# Mutating a minibinder against a spore coat protein U domain

A phenylalanine closes the chain of the target, a bacterial spore coat protein U domain-containing protein. It sits at the end of a β-strand, and an 83-residue minibinder was modelled with its own first strand lying alongside. All structures and binding outcomes here were computed, and none was measured in an experiment.

Target sequence: MLNKYLSIITLSIVLCAFSEAQASGVNGSFQVSATVSASCSVSTNDLNFGNYNSGQNGDLDATGQLGVACTNDTSYTIDVGTGLYGNGSSRKLKSGNSATASLNYQIYKDAGRNSVWGEGSGGASKVATGTGGQQSHAMYGRIPAGQSGMPTGAYSDHVIVEVTF

Starting binder: MEKPKRIEFATSNGPVGSFYLDEDNHLVVSLNSKNKQDLELFERIIKRYIKKGYEIKYEKGPGSTVTAEEAIEILKEIIEKAQ

Folding the sequences together gives this model.
Amino acid sequence: MLNKYLSIITLSIVLCAFSEAQASGVNGSFQVSATVSASCSVSTNDLNFGNYNSGQNGDLDATGQLGVACTNDTSYTIDVGTGLYGNGSSRKLKSGNSATASLNYQIYKDAGRNSVWGEGSGGASKVATGTGGQQSHAMYGRIPAGQSGMPTGAYSDHVIVEVTF
Amino acid sequence: MEKPKRIEFATSNGPVGSFYLDEDNHLVVSLNSKNKQDLELFERIIKRYIKKGYEIKYEKGPGSTVTAEEAIEILKEIIEKAQ
Repeated sequence: MLNKYLSIITLSIVLCAFSEAQASGVNGSFQVSATVSASCSVSTNDLNFGNYNSGQNGDLDATGQLGVACTNDTSYTIDVGTGLYGNGSSRKLKSGNSATASLNYQIYKDAGRNSVWGEGSGGASKVATGTGGQQSHAMYGRIPAGQSGMPTGAYSDHVIVEVTF
Repeated sequence: MEKPKRIEFATSNGPVGSFYLDEDNHLVVSLNSKNKQDLELFERIIKRYIKKGYEIKYEKGPGSTVTAEEAIEILKEIIEKAQ
């Protein structure tokens, strides 16, 4: 009686020892990654002065807009080129009717028209920070007074904008 | 002087092109306009960056680049054919 039950008890202890949980399955992993890169887009509308009377006594002012959409927290710099017919910091509207006639004009960063909007270091550029949406930047144009001898017709320029980020 | 990472160019006609730095610090140029006035302005800008000492490559298509000398030649051909 006792020896048969002792053998059964001994086998039960061995079975309990074999019941240690072995982790079933194999664990593995792999990395999933992505990078969100900074991006910017730029758009601009025409800067339209309307009518300039040859030799007029007052400046002719106009306002235009450019839009910049940069990713959130992206610092960017806006440069405005001198156009097709400008030189250095000067800008010119060229006559469509005369090979030699042009109007001096300028583009400014501020409504008071004190700071020329141009290119490069030295304060001619404009600095901003992206919001993830479109940001509007006003362009303040001026055709100075007193430009005489201007043939009639359309005067135009073509200007490129640079956004550096 | 800071090196630009990326530059986007536009006119009232829309996007003109872009520059970006590749892994070798070359300034890679892409073109997005066929407008003659856009291209004339963009050529002046490319020449300005070459004069500043940037090493420029032109991205003719995805994964295809050419040297600065080749890029100027391509741009002259495009300007000649533009309206």

Residues below belong to the binder unless marked as the target's. At the start, R6, E8 and A10 in strand 1 made backbone hydrogen bonds with target F165, V163 and V161, respectively. Helix 1 lay across target L84, H158 and I160, and its R48 formed salt bridges with target E119 and E162.

## P4E and F9I

P4, in the loop before strand 1, rested on target T164, and F9, within the strand, on target I160 and E162. Mutating them to glutamate and isoleucine was predicted to hurt binding, so the start remained the running best. I9 kept the same partners, but E4 only grazed target F165, and V16 lost target I160. Poorer packing may have been responsible, although K5 picked up target T164.

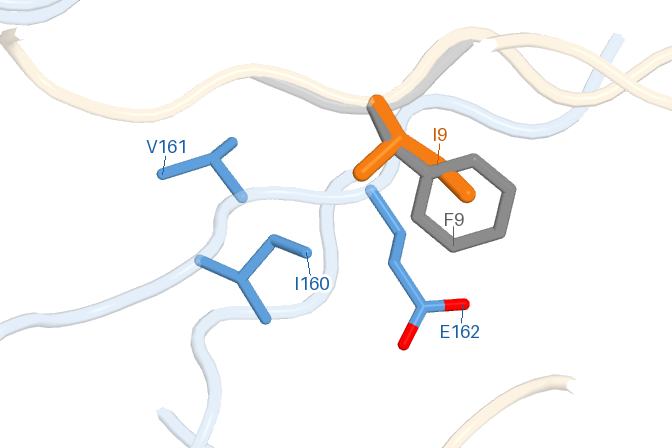
F9I beside target I160, V161 and E162, with the old side chain gray, the new one orange and target residues blue. Only one of the repeated predictions is pictured each time, with dashes for its possible hydrogen bonds; the text goes by what most predictions agree on, which may be fewer bonds.

## S12D and L41V

Loop residue S12 hydrogen-bonded to target D46, while L41 in helix 1 nestled among target G83, L84, H158, V159 and I160. Under S12D and L41V, predicted binding was far worse, and both were dropped. D12 gained a backbone hydrogen bond with target T44 but brought negative charge near target D46, and the shorter V41 covered less of its patch. This variant could not separate repulsion from lost packing.

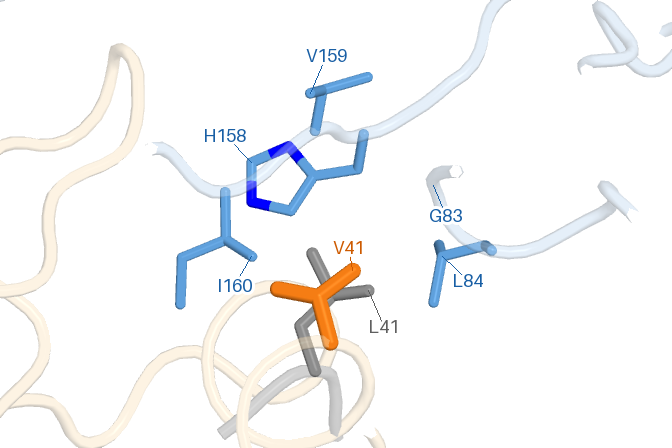
L41V with target G83, L84, H158, V159 and I160.

## E8W, S12H, D38L and L41V

E8 paired with target V163 and touched target F165, and D38 in helix 1 hydrogen-bonded to target H158. For the binder carrying E8W and D38L along with S12H and L41V, computed association was strongly disfavored relative to the running best. The variant was discarded, and with no reliable bound structure, contacts could not explain the loss.

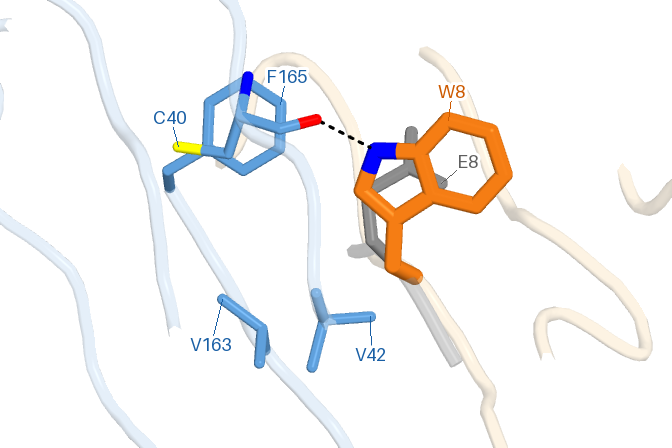
E8W with target C40, V42, V163 and F165.

## K47E, I56L, I79L and E80K

The binder was altered by K47E in helix 1, I56L in a loop, and I79L and E80K in helix 2, all at positions without lasting target contact. Its predicted grip stayed about as it was. The new residues also stayed clear of the target, which probably explained the result, and none was kept.

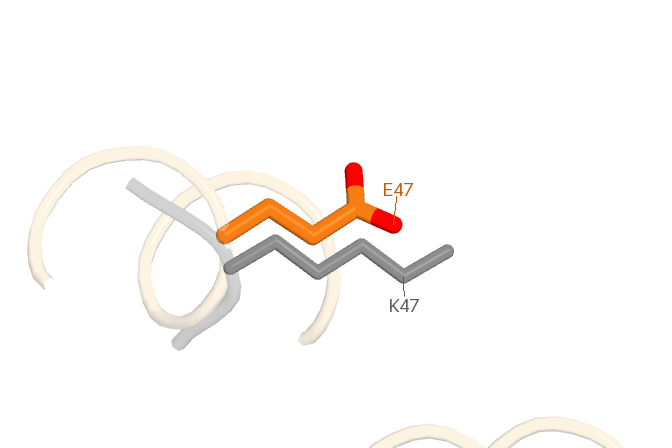
K47E, with no target residue near enough to draw.

## R6E, F9H, S12T and L41E

R6 lay against target F165, F9 and L41 shared target I160, and S12 bonded to target D46. Together, R6E, F9H, S12T and L41E hurt predicted binding badly and were rejected. The binder could not be placed with confidence. Polar groups on a nonpolar surface may have been costly, but no contacts were available to confirm this.

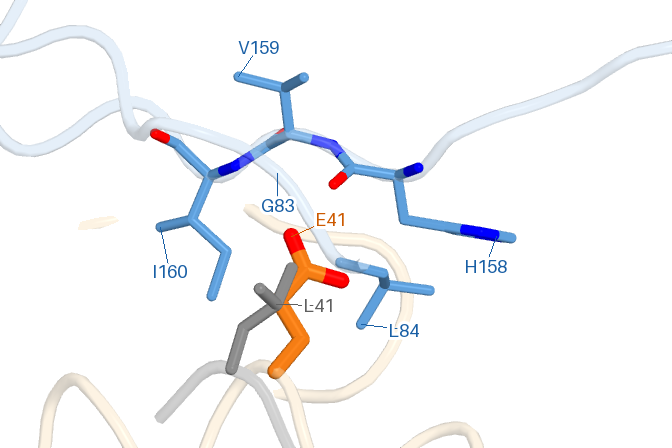
L41E with target G83, L84, H158, V159 and I160.

## R6G and I7V

In strand 1, R6 both packed against target F165 and paired with its backbone, while I7 touched target T164. Under R6G and I7V, predicted binding was better, and this variant became the running best. G6 kept the backbone bond, K5 took over packing against target F165, and V7 reached target E162 as well as T164. S12 and Y49 also settled against target D46 and E162, respectively. Smaller side chains may have let the strand seat more closely, though neither mutation was tested alone.

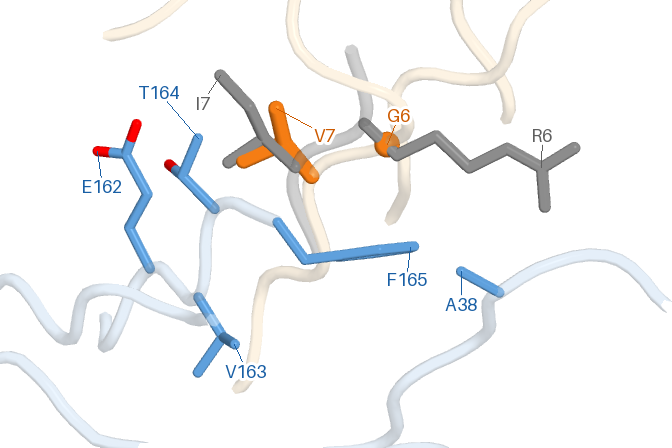
I7V and R6G with target A38 and E162 through F165.

## G6R, E8V, T11S and L41E

G6 and E8 paired with the target strand, E8 also touched target C40, and T11 and L41 both met target H158 and I160. With G6R, E8V, T11S and L41E, modelled association was heavily disfavored, and the running best stood. R6 and V8 added packing, but S11 only skimmed the surface, E41 lost target L84, H158 and V159, and P4 and K5 lost their contacts. Weaker coverage around target H158 plausibly contributed.

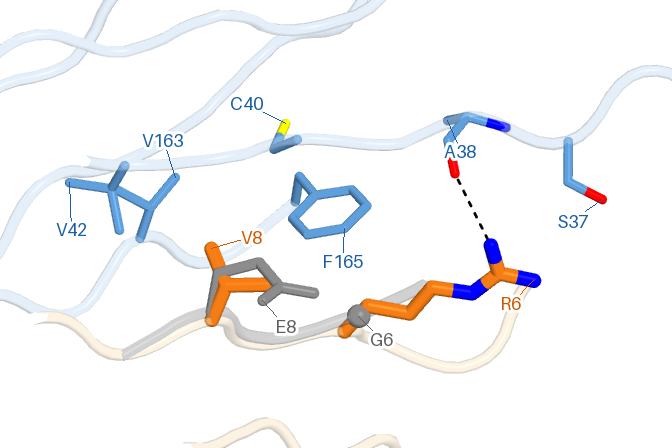
E8V and G6R with target S37, A38, C40, V42, V163 and F165.

## G6R, E8P, Q37E and D38W

G6R and E8P changed the residues paired with target F165 and V163, while Q37E and D38W changed helix residues touching target H158. The target was predicted to associate far less readily with this variant, which was set aside. No dependable structure emerged. Proline lacks the amide hydrogen used in strand pairing, making E8P a reasonable but unproven suspect.

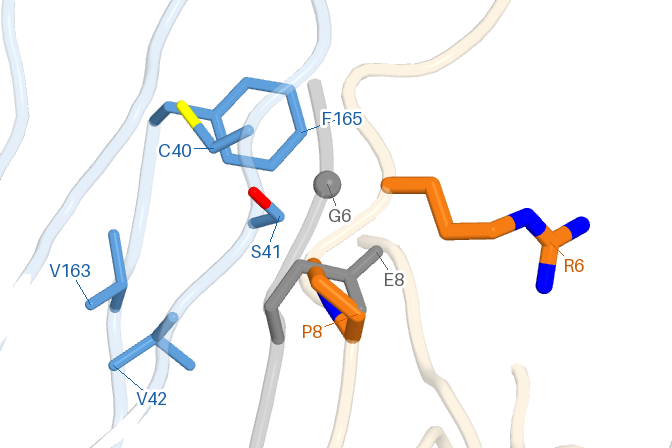
E8P and G6R, laid onto the earlier design's pose, with target C40, S41, V42, V163 and F165.

## F42L and R44E

In helix 1, F42 only brushed target I160, and R44 hydrogen-bonded to the backbone of target G83 and L84. F42L and R44E left the predicted grip much as it was and were not carried forward. L42 packed against target I160, whereas E44 made no lasting contact. Either the arginine's bonds mattered little or the new packing offset their loss.

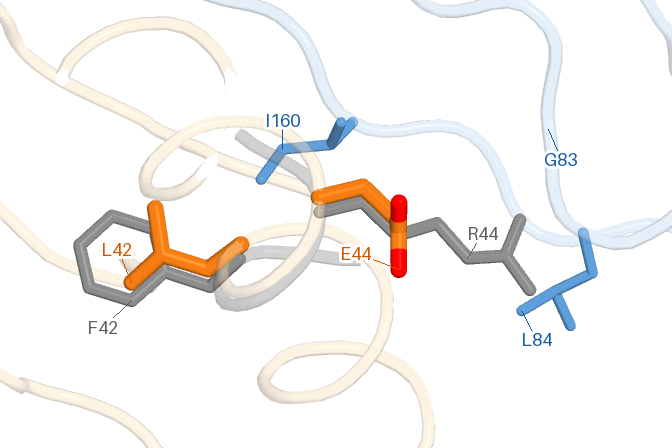
R44E and F42L with target G83, L84 and I160.

## A10F and L41F

A10 in strand 1 touched target V42, and L41 occupied the patch around target L84 and I160. Placing phenylalanine at both positions greatly hurt predicted binding, and neither was kept. F10 retained its backbone bond and added target S41, but F41 lost target V159, S12 lost target D46, and V16 lost target I160. The bulky rings may have propped the interface apart.

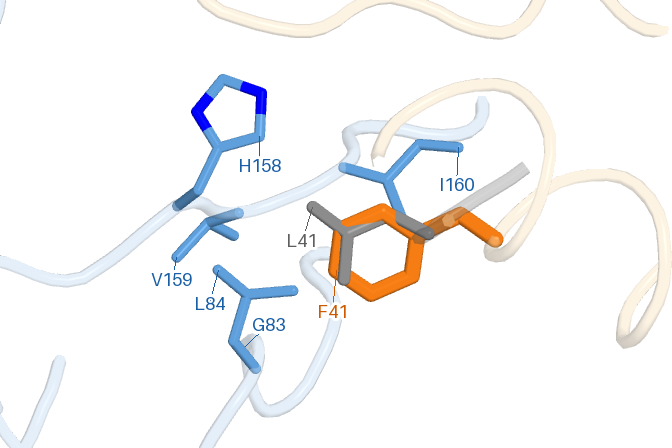
L41F with target G83, L84, H158, V159 and I160.

## V29A, Q37K, Y49W and I78K

In helix 1, Q37 lay against target L84 and H158, and Y49 touched and hydrogen-bonded to target E162. V29 in strand 3 and I78 in helix 2 had no stable target contact. Under V29A, Q37K, Y49W and I78K, predicted binding was better, and all four joined the running best. K37 and W49 kept their predecessors' contacts, and A29 and K78 made none, so the contacts did not explain the gain.

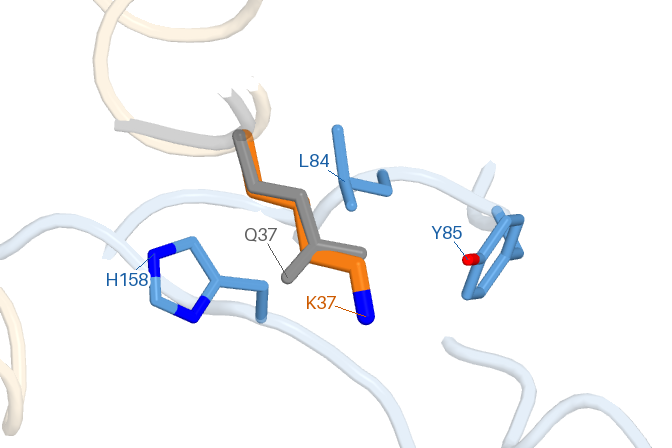
Q37K with target L84, Y85 and H158.

## E8R and R44Y

E8 touched target C40 and paired with target V163, while R44 held target L84. For the binder carrying E8R and R44Y, computed association was on par with the running best, which was retained. R8 preserved the pairing, bonded to the backbone of target C40 and touched target F165. Y44 traded target L84 for a hydrogen bond to target E119. Both positions appeared to allow alternative contacts.

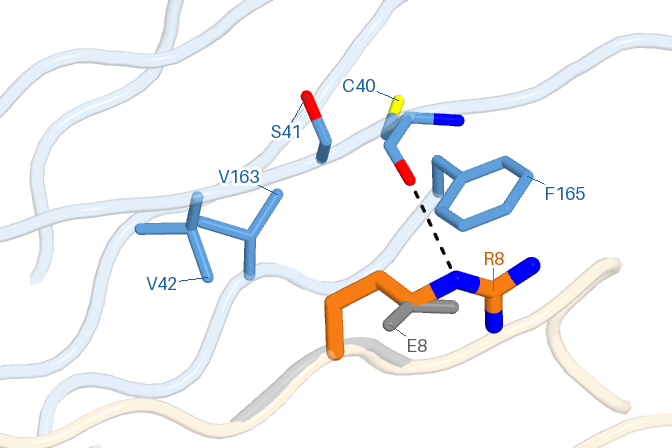
E8R with target C40, S41, V42, V163 and F165.

## P4W and L41Y

P4 rested on target T164, and L41 on target L84, H158, V159 and I160. After P4W and L41Y, the target was predicted to associate far less readily with the binder, and the pair was dropped. W4 still touched target T164, while Y41 bonded to the backbone of target H158 and lost target V159. R44 also let go of target L84, and V7 of target E162, suggesting that one or both rings displaced their neighbors.

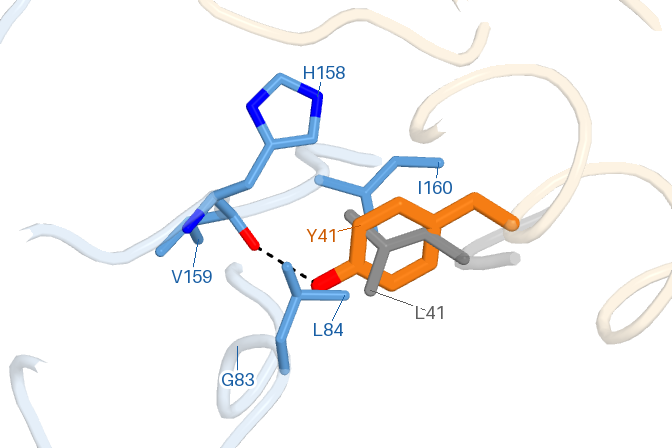
L41Y with target G83, L84, H158, V159 and I160.

## K5A and S12D

K5 paired with and packed against target F165, and S12 hydrogen-bonded to target D46. K5A and S12D left the modelled grip essentially unchanged and were not adopted. A5 preserved the lysine's contacts, while D12 lost the hydrogen bond and sat near the like charge of target D46. This tolerance suggested that L41V had driven the earlier loss with S12D, although the surrounding design had since changed.

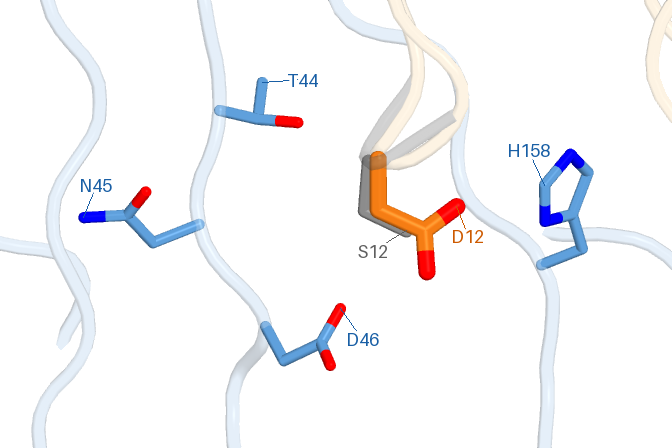
S12D with target T44, N45, D46 and H158.

## P4R and N35R

Loop residues P4 and N35 touched target T164 and, faintly, target H158, respectively. Arginine at both positions severely hurt predicted binding and was rejected. R4 only grazed target F165, R35 found no steady partner, K5 lost target F165, and V7 lost target E162. Removing the rigid proline may have frayed the start of strand 1.

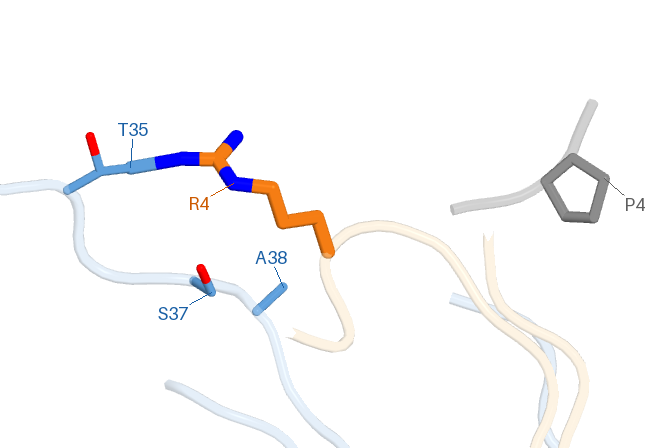
P4R, with the old binder laid onto the new pose, beside target T35, S37 and A38.

## F9Y and K37E

F9 lay on target I160 and E162, and K37 on target L84 and H158. Under F9Y and K37E, predicted binding was about the same, and the running best stayed. Both new residues kept that packing. Y9 gained a hydrogen bond to target E162 as W49 lost its own, perhaps an even exchange, and L41 lost target V159. The charge at position 37 seemed to matter little.

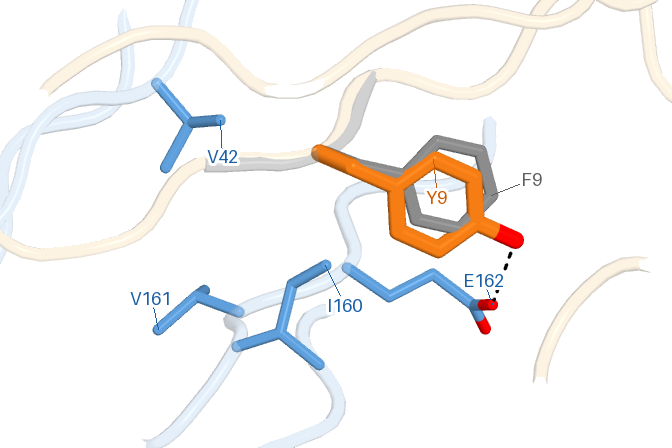
F9Y with target V42, I160, V161 and E162.

## E55K and E80K

Neither E55, in a loop, nor E80, in helix 2, consistently touched the target. With E55K and E80K, expected association was on par with the running best, and neither was kept. The lysines made no lasting contacts either and were probably too remote to matter.

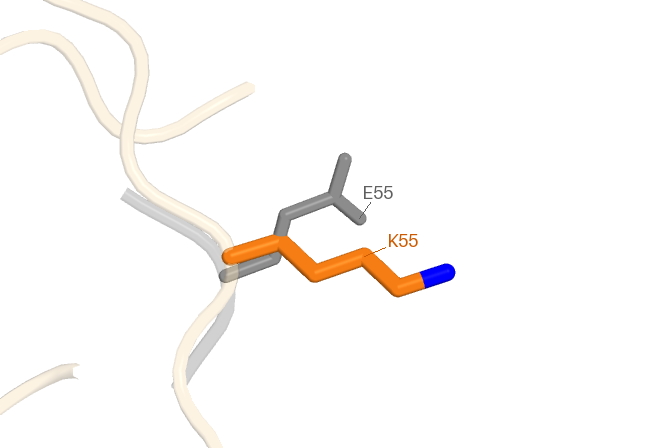
E55K, with no target residue near enough to draw.

## The resulting design

The overall best carried R6G, I7V, V29A, Q37K, Y49W and I78K. It was predicted to bind far better than the start, with a confidently modelled interface.

Final binder: MEKPKGVEFATSNGPVGSFYLDEDNHLVASLNSKNKKDLELFERIIKRWIKKGYEIKYEKGPGSTVTAEEAIEILKEKIEKAQ

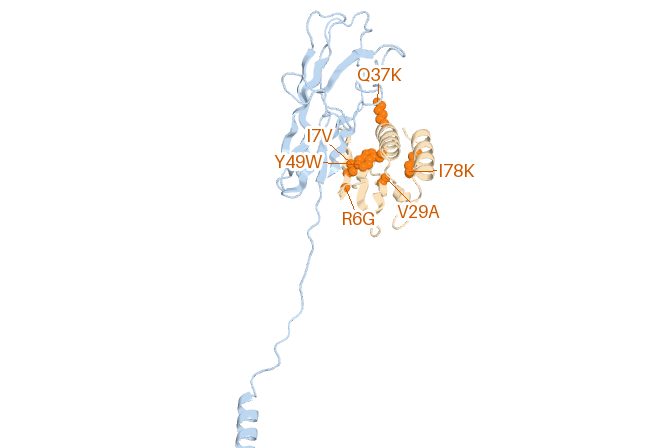
The whole final complex, with the target pale blue, the binder pale orange and side chains that differ from the start as orange spheres.

## What this target wants from a binder

The predictions favored a strand whose backbone paired with target F165, V163 and V161 through binder positions 5, 6, 8 and 10. Glycine and valine did well together at 6 and 7. Position 5 accepted lysine or alanine, position 8 glutamate or arginine, and position 9 phenylalanine or tyrosine. Variants that replaced P4, enlarged A10 or put proline at 8 fared worse, though always alongside other mutations.

They also favored close packing around target I160, supplied by F9, T11, V16, L41 and I45. Leucine appeared the best fit at 41, since every variant with a smaller, aromatic or acidic residue there was predicted to bind far worse, although none changed that position alone.

Around this core, the best design kept D38 bonded to target H158, and R48, which was never mutated, paired with target E119 and E162. Positions 12, 37 and 44 tolerated some changes of charge, and mutations confined to positions away from the interface brought no predicted gain.